# Side-chain swaps in a minibinder against an Oberon coiled-coil protein

The starting design was a 90-residue, three-helix minibinder that lay along a helical stretch of its target, an Oberon coiled-coil region domain-containing protein from rosids.

Target: MLAGLANLSVTDCGSDDPDLKREMEKQFVDLLTEELKLQEAVAEEHIHHMNVTFAEAKRVASQYQREAEKCNAATETCEEAREQAEALLIRERKITSLWEQRARQLGWEGE

Starting design: PSSDDDLDDLEDMIRRYQRALERLRRSPPGDPRRAIRLEKLLIATLKVYNRLLLGWILKKEGGGSPEEIAELERAIAEAKALAREVAAED

This is the structural model for those sequences.
């Protein structure tokens, strides 16, 4: 949709009238300005979602660290936490592989 | 909230996890809880790395500025280096 708006001014220009050309260029600038505002709003929404997800990740990471420290006091109760951590590690590595594959399709050159 | 504030928070987490790794390196030999602490730290660093990589993907698809993308790439490299260090301790 946004790419289509960027192309409208190019495909619709069919006249060499200087006043019409200037008006079409003004409309094109106005459309690009509105598209930039929309892209900023989308980016802000994505950043907000990242902030919420980041806060949850911080909380979960702190919870795991505290649980691991508690295992010093009760070694027998750590087996469920260890098994859960191993399962989570496998899931996280699978997510990493999927995201790296998608990033490489977009030109990511990191390893 | 801007992308700079979000990146600063993730970079602060990377620094915090780097210090946690250094504390783990000082653990007494044979500490039975060291392996659990390393595994939990690895999960945490991978979650940060995955969050940064997702952010990079979204900025690439949504036309993010070259400066935002470059900062994400730097933070991703730091998070990945930390994850490699944590995995090598095991």
């Amino acid at each position: 949709m946004l790419a289509g708006l960027a192309n409208l001014s190019v495909t619709d220009c069919g006249s060499d009238d200087p006043d019409l050309k200037r008006e079409m260029e003004k409309q094109f600038v106005d459309l690009l300005t509105e598209e930039l505002k929309l892209q900023e709003a989308v980016a802000e929404e994505h950043i907000h979602h990242m902030n919420v997800t980041f806060a949850e990740a911080k909380r979960v990471a702190s919870q795991y660290q505290r649980e691991a420290e508690k295992c010093n006091a009760a070694t027998e109760t750590c087996e469920e936490a260890r098994e859960q951590a191993e399962a989570l590690l496998i899931r996280e590595r699978k997510i990493t592989s999927l995201w790296e594959q998608r990033a490489r399709q977009l030109g990511w050159e990191g390893e | 909230p801007s992308s700079d504030d979000d990146l600063d928070d993730l970079e602060d987490m990377i620094r915090r996890y780097q210090r946690a790794l250094e504390r783990l390196r000082r653990s007494p030999p044979g500490d039975p809880r060291r392996a659990i602490r390393l595994e939990k730290l690895l999960i945490a660093t991978l979650k940060v790395y995955n969050r940064l990589l997702l952010g990079w993907i979204l900025k690439k698809e949504g036309g993010g500025s070259p400066e935002e993308i470059a900062e994400l790439e730097r933070a991703i490299a730091e998070a990945k280096a930390l994850a490699r260090e944590v995995a090598a301790e095991d």

The binder's second helix made most of the contacts, running from around target C71 past L89, E92 and W99 to W108. Its third helix met the target's tail at W108 and E111, while its first rested against target F54 and K58. Every structure here, and every gain, loss or tie, was computed rather than measured. Each trial was built on and compared with the best design so far, called the parent, and swaps always name binder residues.

1. With L53R and E61G together, the modelled interface deteriorated. Binder L53 had nestled against target W99, E100 and A103, and binder E61 had formed a salt bridge to target R102 while leaning on L106. The variant could not be placed reliably. A charge in a largely hydrophobic patch and a glycine in a helix were both plausible costs.

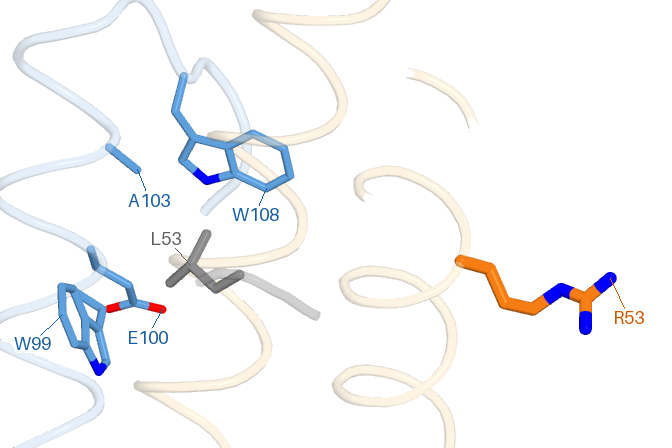
L53R is overlaid on the parent's pose, with the old side chain gray, the new one orange, and target W99, E100, A103 and W108 blue. Here and below, any dashes link polar atoms that lie close in one sampled model; the text counts only contacts that most of the models share.

2. R51K and E61R also made the modelled interface deteriorate. In the parent, R51 had touched target T53 and E61 had paired with target R102. Arginine at 61 would turn that attraction into repulsion, but with two swaps and no dependable pose, the blame could not be assigned.

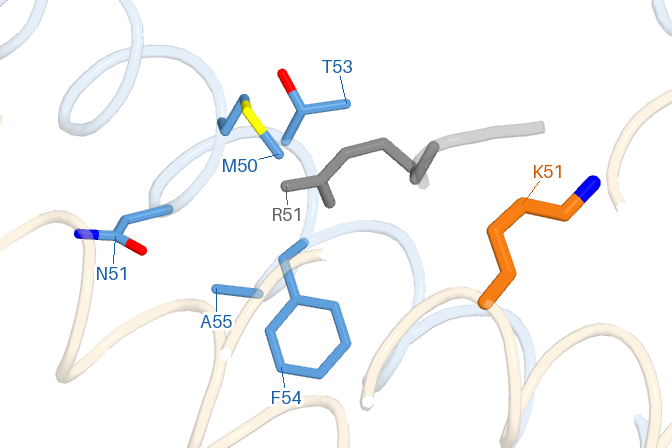
R51K is overlaid on the parent's pose near target M50, T53 and F54.

3. D6M came alone, and the modelled interface deteriorated. Binder D6, on the first helix, had only grazed target F54. Methionine can suit an aromatic neighbour, yet the variant found no trustworthy placement, and so faint an original contact did not explain why.

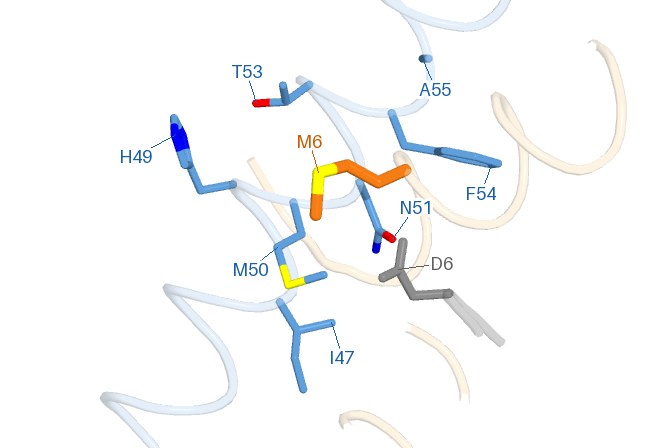
D6M is shown in the parent's pose beside target M50, T53 and F54.

4. Under D6A, the modelled interface deteriorated again, with the pose left uncertain. Since a long and a short nonpolar side chain had both fared worse beside target F54, size was probably not the issue. Losing the aspartate itself may have mattered.

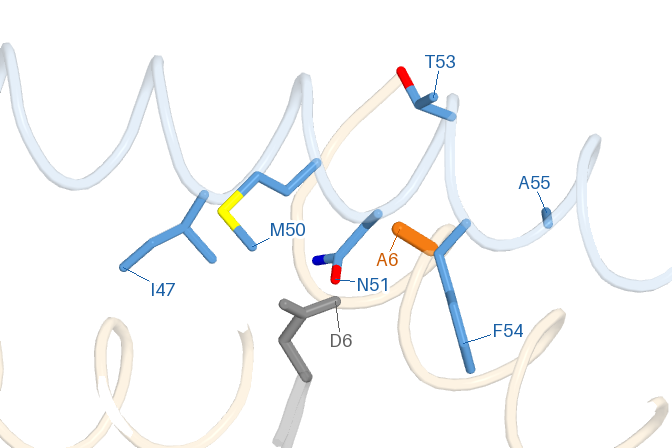
D6A is shown in the parent's pose beside target N51, T53 and F54.

5. N50L was paired with I57Y, and the modelled interface deteriorated. Binder N50 had hydrogen-bonded to target E92 and T96, while binder I57 had fitted among target W99, R102, A103 and L106. No reliable pose emerged. A leucine side chain cannot make those hydrogen bonds, and tyrosine needs more room than isoleucine, so either could have done the damage.

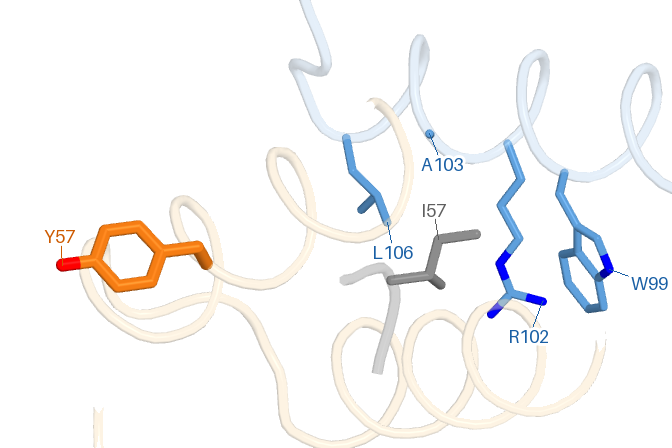
I57Y is overlaid on the parent's pose among target W99, R102, A103 and L106.

6. With E39R, the modelled interface improved. Binder E39, on the second helix, had sat close to another acid, target E86. Arginine turned that repulsion into a salt bridge, the likeliest source of the gain. The binder shifted, losing its L46 contact with target E92 and its R84 salt bridge to target E111, but still came out ahead. This variant became the parent.

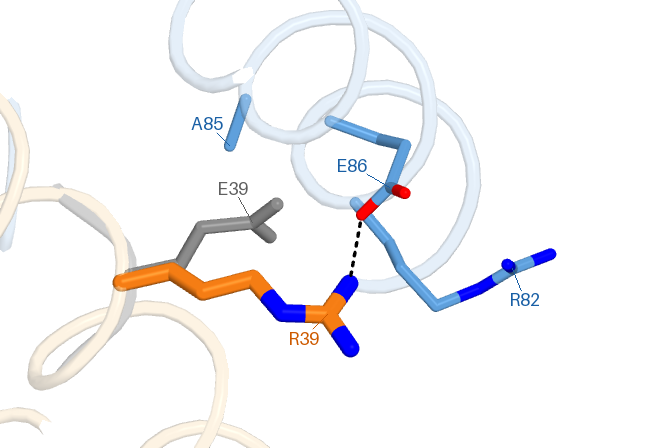
E39R appears with target R82, A85 and E86, the old binder overlaid on the new pose.

7. D6L and I57M caused the modelled interface to deteriorate sharply. Binder D6 had no lasting target contact in this parent, whereas I57 still sat among target W99, R102, A103 and L106. Flexible methionine may have filled that site less well, but the placement was unreliable, and replacing D6 had already been costly on its own.

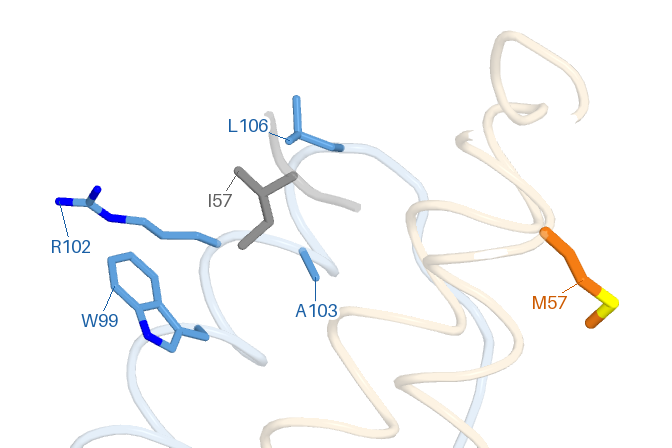
I57M is shown in the parent's pose with target W99, R102, A103 and L106.

8. After I57L and I76L, the modelled interface deteriorated steeply. Binder I57 had occupied the patch by target W99, and I76, on the binder's third helix, had rested on target W108. The new contacts could not be read with confidence. Leucine has the same volume as isoleucine but branches differently, which suggested that shape mattered at one or both sites.

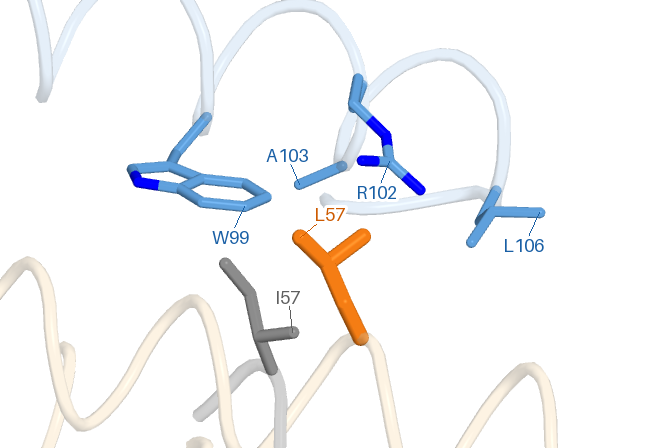
I57L is shown among target W99, R102, A103 and L106.

9. E61F came with I76W, and the modelled interface deteriorated severely. The parent's E61 had lain against target L106, and its I76 against target W108. Aromatic rings can suit such partners, but these may have been too bulky. Without a credible pose, that remained a guess.

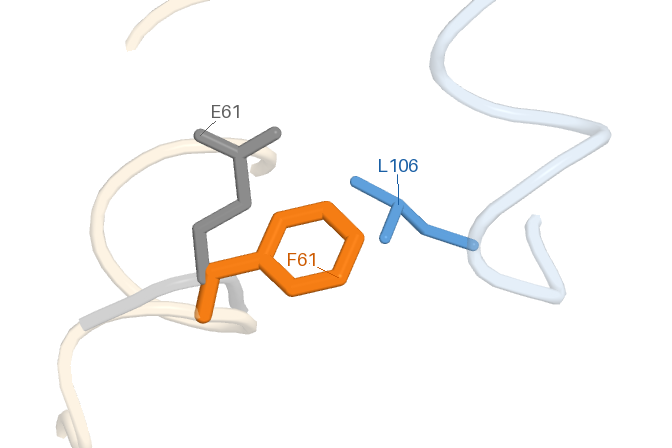
E61F is overlaid on the parent's pose next to target L106.

10. With L46Y and E61I, the modelled interface deteriorated. The tyrosine packed against target L89, E92 and R93, which leucine had only brushed, while the isoleucine nearly lost touch with target L106. The binder moved, bringing its I14 onto target H46 and its Y17 onto target M50. Added contacts thus did not guarantee a better design, and neither swap could be singled out.

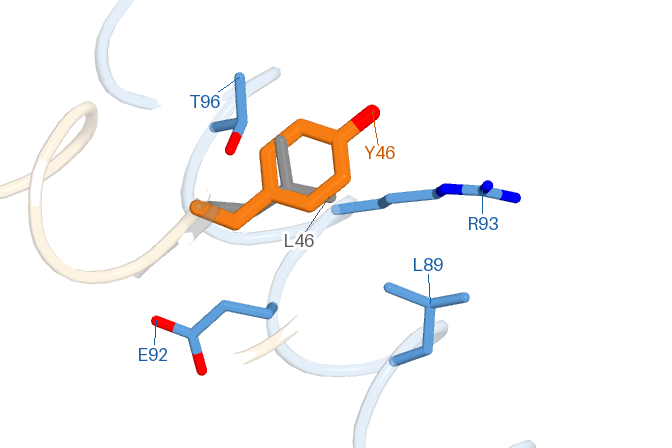
L46Y appears in the new pose with target L89, E92, R93 and T96.

11. K40L left the modelled interface essentially unchanged. Binder K40 had had no regular partner, and leucine reached the ring of target Y64. A shift also restored the salt bridge from binder R84 to target E111. These reasonable-looking contacts brought no net gain, and the parent was kept.

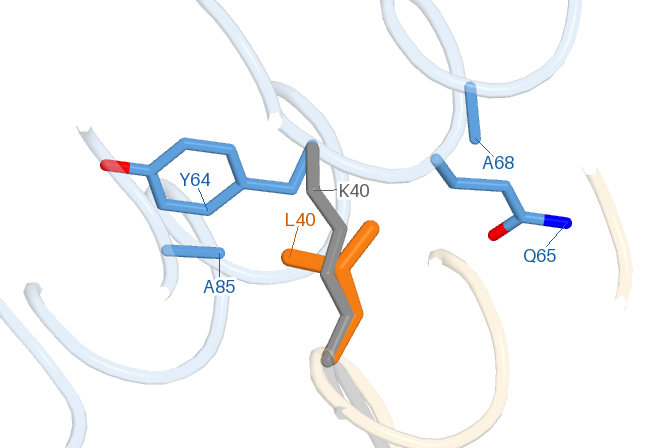
K40L appears in the new pose near target Y64, Q65, A68 and A85.

12. L54I and L58E were made together, and the modelled interface improved. Binder position 54 lay against target W99 before and after, and position 58 held no consistent contact either way. The pose adjusted, returning binder L46 to target E92 and binder R84 to its salt bridge with target E111. Better seating of the helix may have helped, though neither swap could claim the credit. Both were carried forward.

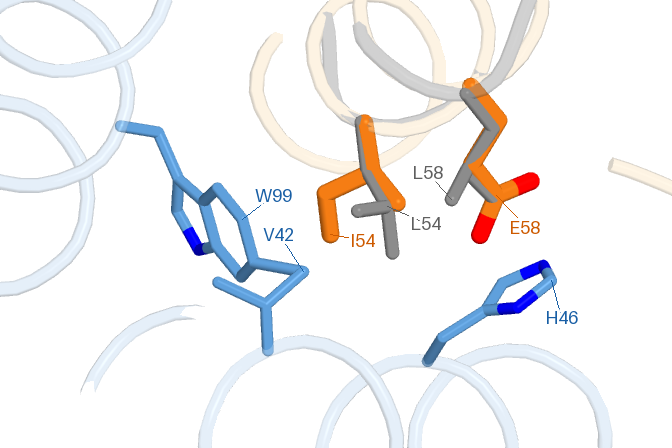
L54I and L58E appear in the new pose with target V42, H46 and W99.

13. Under R33F, the modelled interface held steady. Early in the binder's second helix, arginine had skimmed target E67, and phenylalanine skimmed target C78 instead, while binder L53 slipped off target A103. Such tolerance of a very different side chain suggested a peripheral position. The swap was not kept.

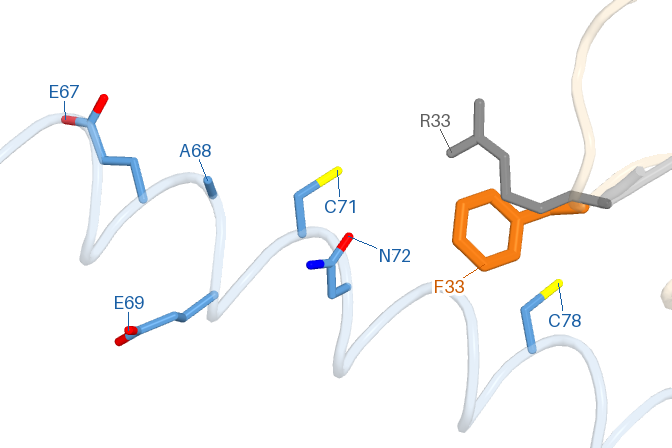
R33F is shown near target E67, C71, N72 and C78.

14. I36W made the modelled interface deteriorate. Isoleucine had rested on target R82, and tryptophan covered target A81 as well. The binder shifted and its L53 left target A103, but the previous trial had lost that contact without penalty. The large ring may have sat awkwardly, although the contacts did not show a clear cause.

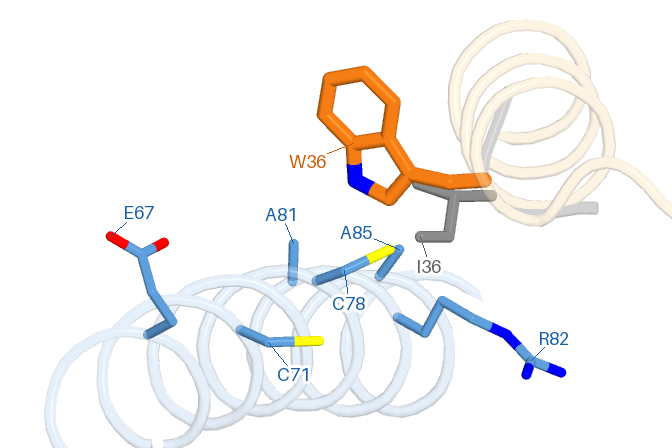
I36W is shown near target C78, A81, R82 and A85.

15. When L42D joined E61W, the modelled interface deteriorated. The aspartate stayed against target L89 and gained a salt bridge to target R93, which binder L46 now also touched. The tryptophan gave up this parent's salt bridge to target R102 and scarcely reached L106. Either a carboxylate beside a leucine or the loosened contact at 61 could have outweighed the new pairing.

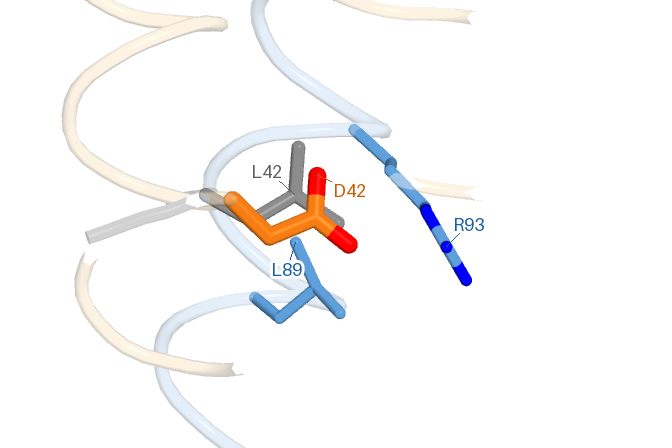
L42D appears in the new pose with target L89 and R93.

16. K47R and E61Q left the modelled interface about level. Arginine preserved the lysine's salt bridge to target E92, without its close approach to target R91. Glutamine stayed on target L106 but lost the bridge to R102, and binder L53 drifted from target A103. The bridge at 61 therefore looked dispensable, at least in this combination. The parent stayed.

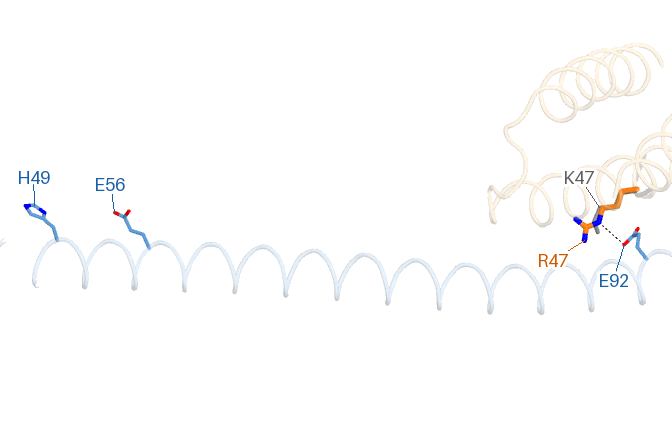
K47R is shown with target H49, E56 and E92.

17. With E61K and D90L, the modelled interface improved. Lysine kept the contact with target L106 but faced target R102 with a like charge, and leucine at the binder's C-terminus just brushed target L89. Neither local change readily explained the gain. As the pose shifted, binder L53 left target A103 and binder R39 settled against target R82 and E86, and that added packing may have helped. Both swaps were kept, their separate effects unknown.

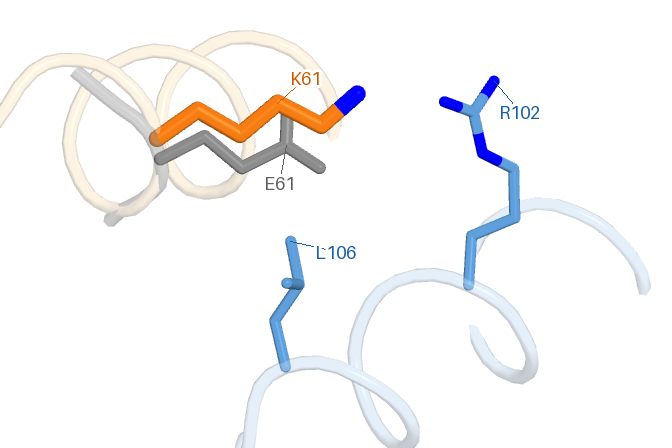
E61K appears in the new pose beside target R102 and L106.

The best design came from trial 17 and carried E39R, L54I, L58E, E61K and D90L. Its modelled interface was greatly improved over the start and was predicted with confidence.

Final design: PSSDDDLDDLEDMIRRYQRALERLRRSPPGDPRRAIRLRKLLIATLKVYNRLLIGWIEKKKGGGSPEEIAELERAIAEAKALAREVAAEL

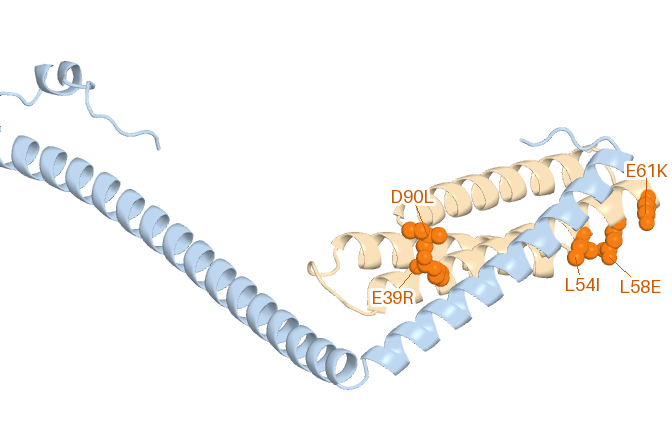
The final complex shows the target in pale blue and the binder in pale orange, with side chains that differ from the start as orange spheres.

Taken together, the predictions favored a binder helix laid along the target from A81 to L106, with a mostly aliphatic contact face. Binder I36 met target A81 and R82, binder L42 and I43 covered target L89, and binder L46 lay on target E92 and R93. Farther along, binder L53, I54 and I57 gathered around target W99, while binder W56 and I76 held target W108.

They also favored complementary partners for the target's acids, most clearly arginine at binder 39 opposite target E86. A basic residue at binder 47 paired with target E92, and binder N50 hydrogen-bonded to target E92 and T96. Binder Y49, K80 and R84 engaged target E100 or E111, though these three were never varied.

The predictions disfavored an acid at binder 39, tryptophan at 36 and nonpolar replacements for D6. Every variant that altered binder L42, L46, N50, L53, I57 or I76 also fared worse, though always with a second swap present. Position 61 was never changed alone, but the designs that held or gained ground kept a long polar side chain there, resting on target L106.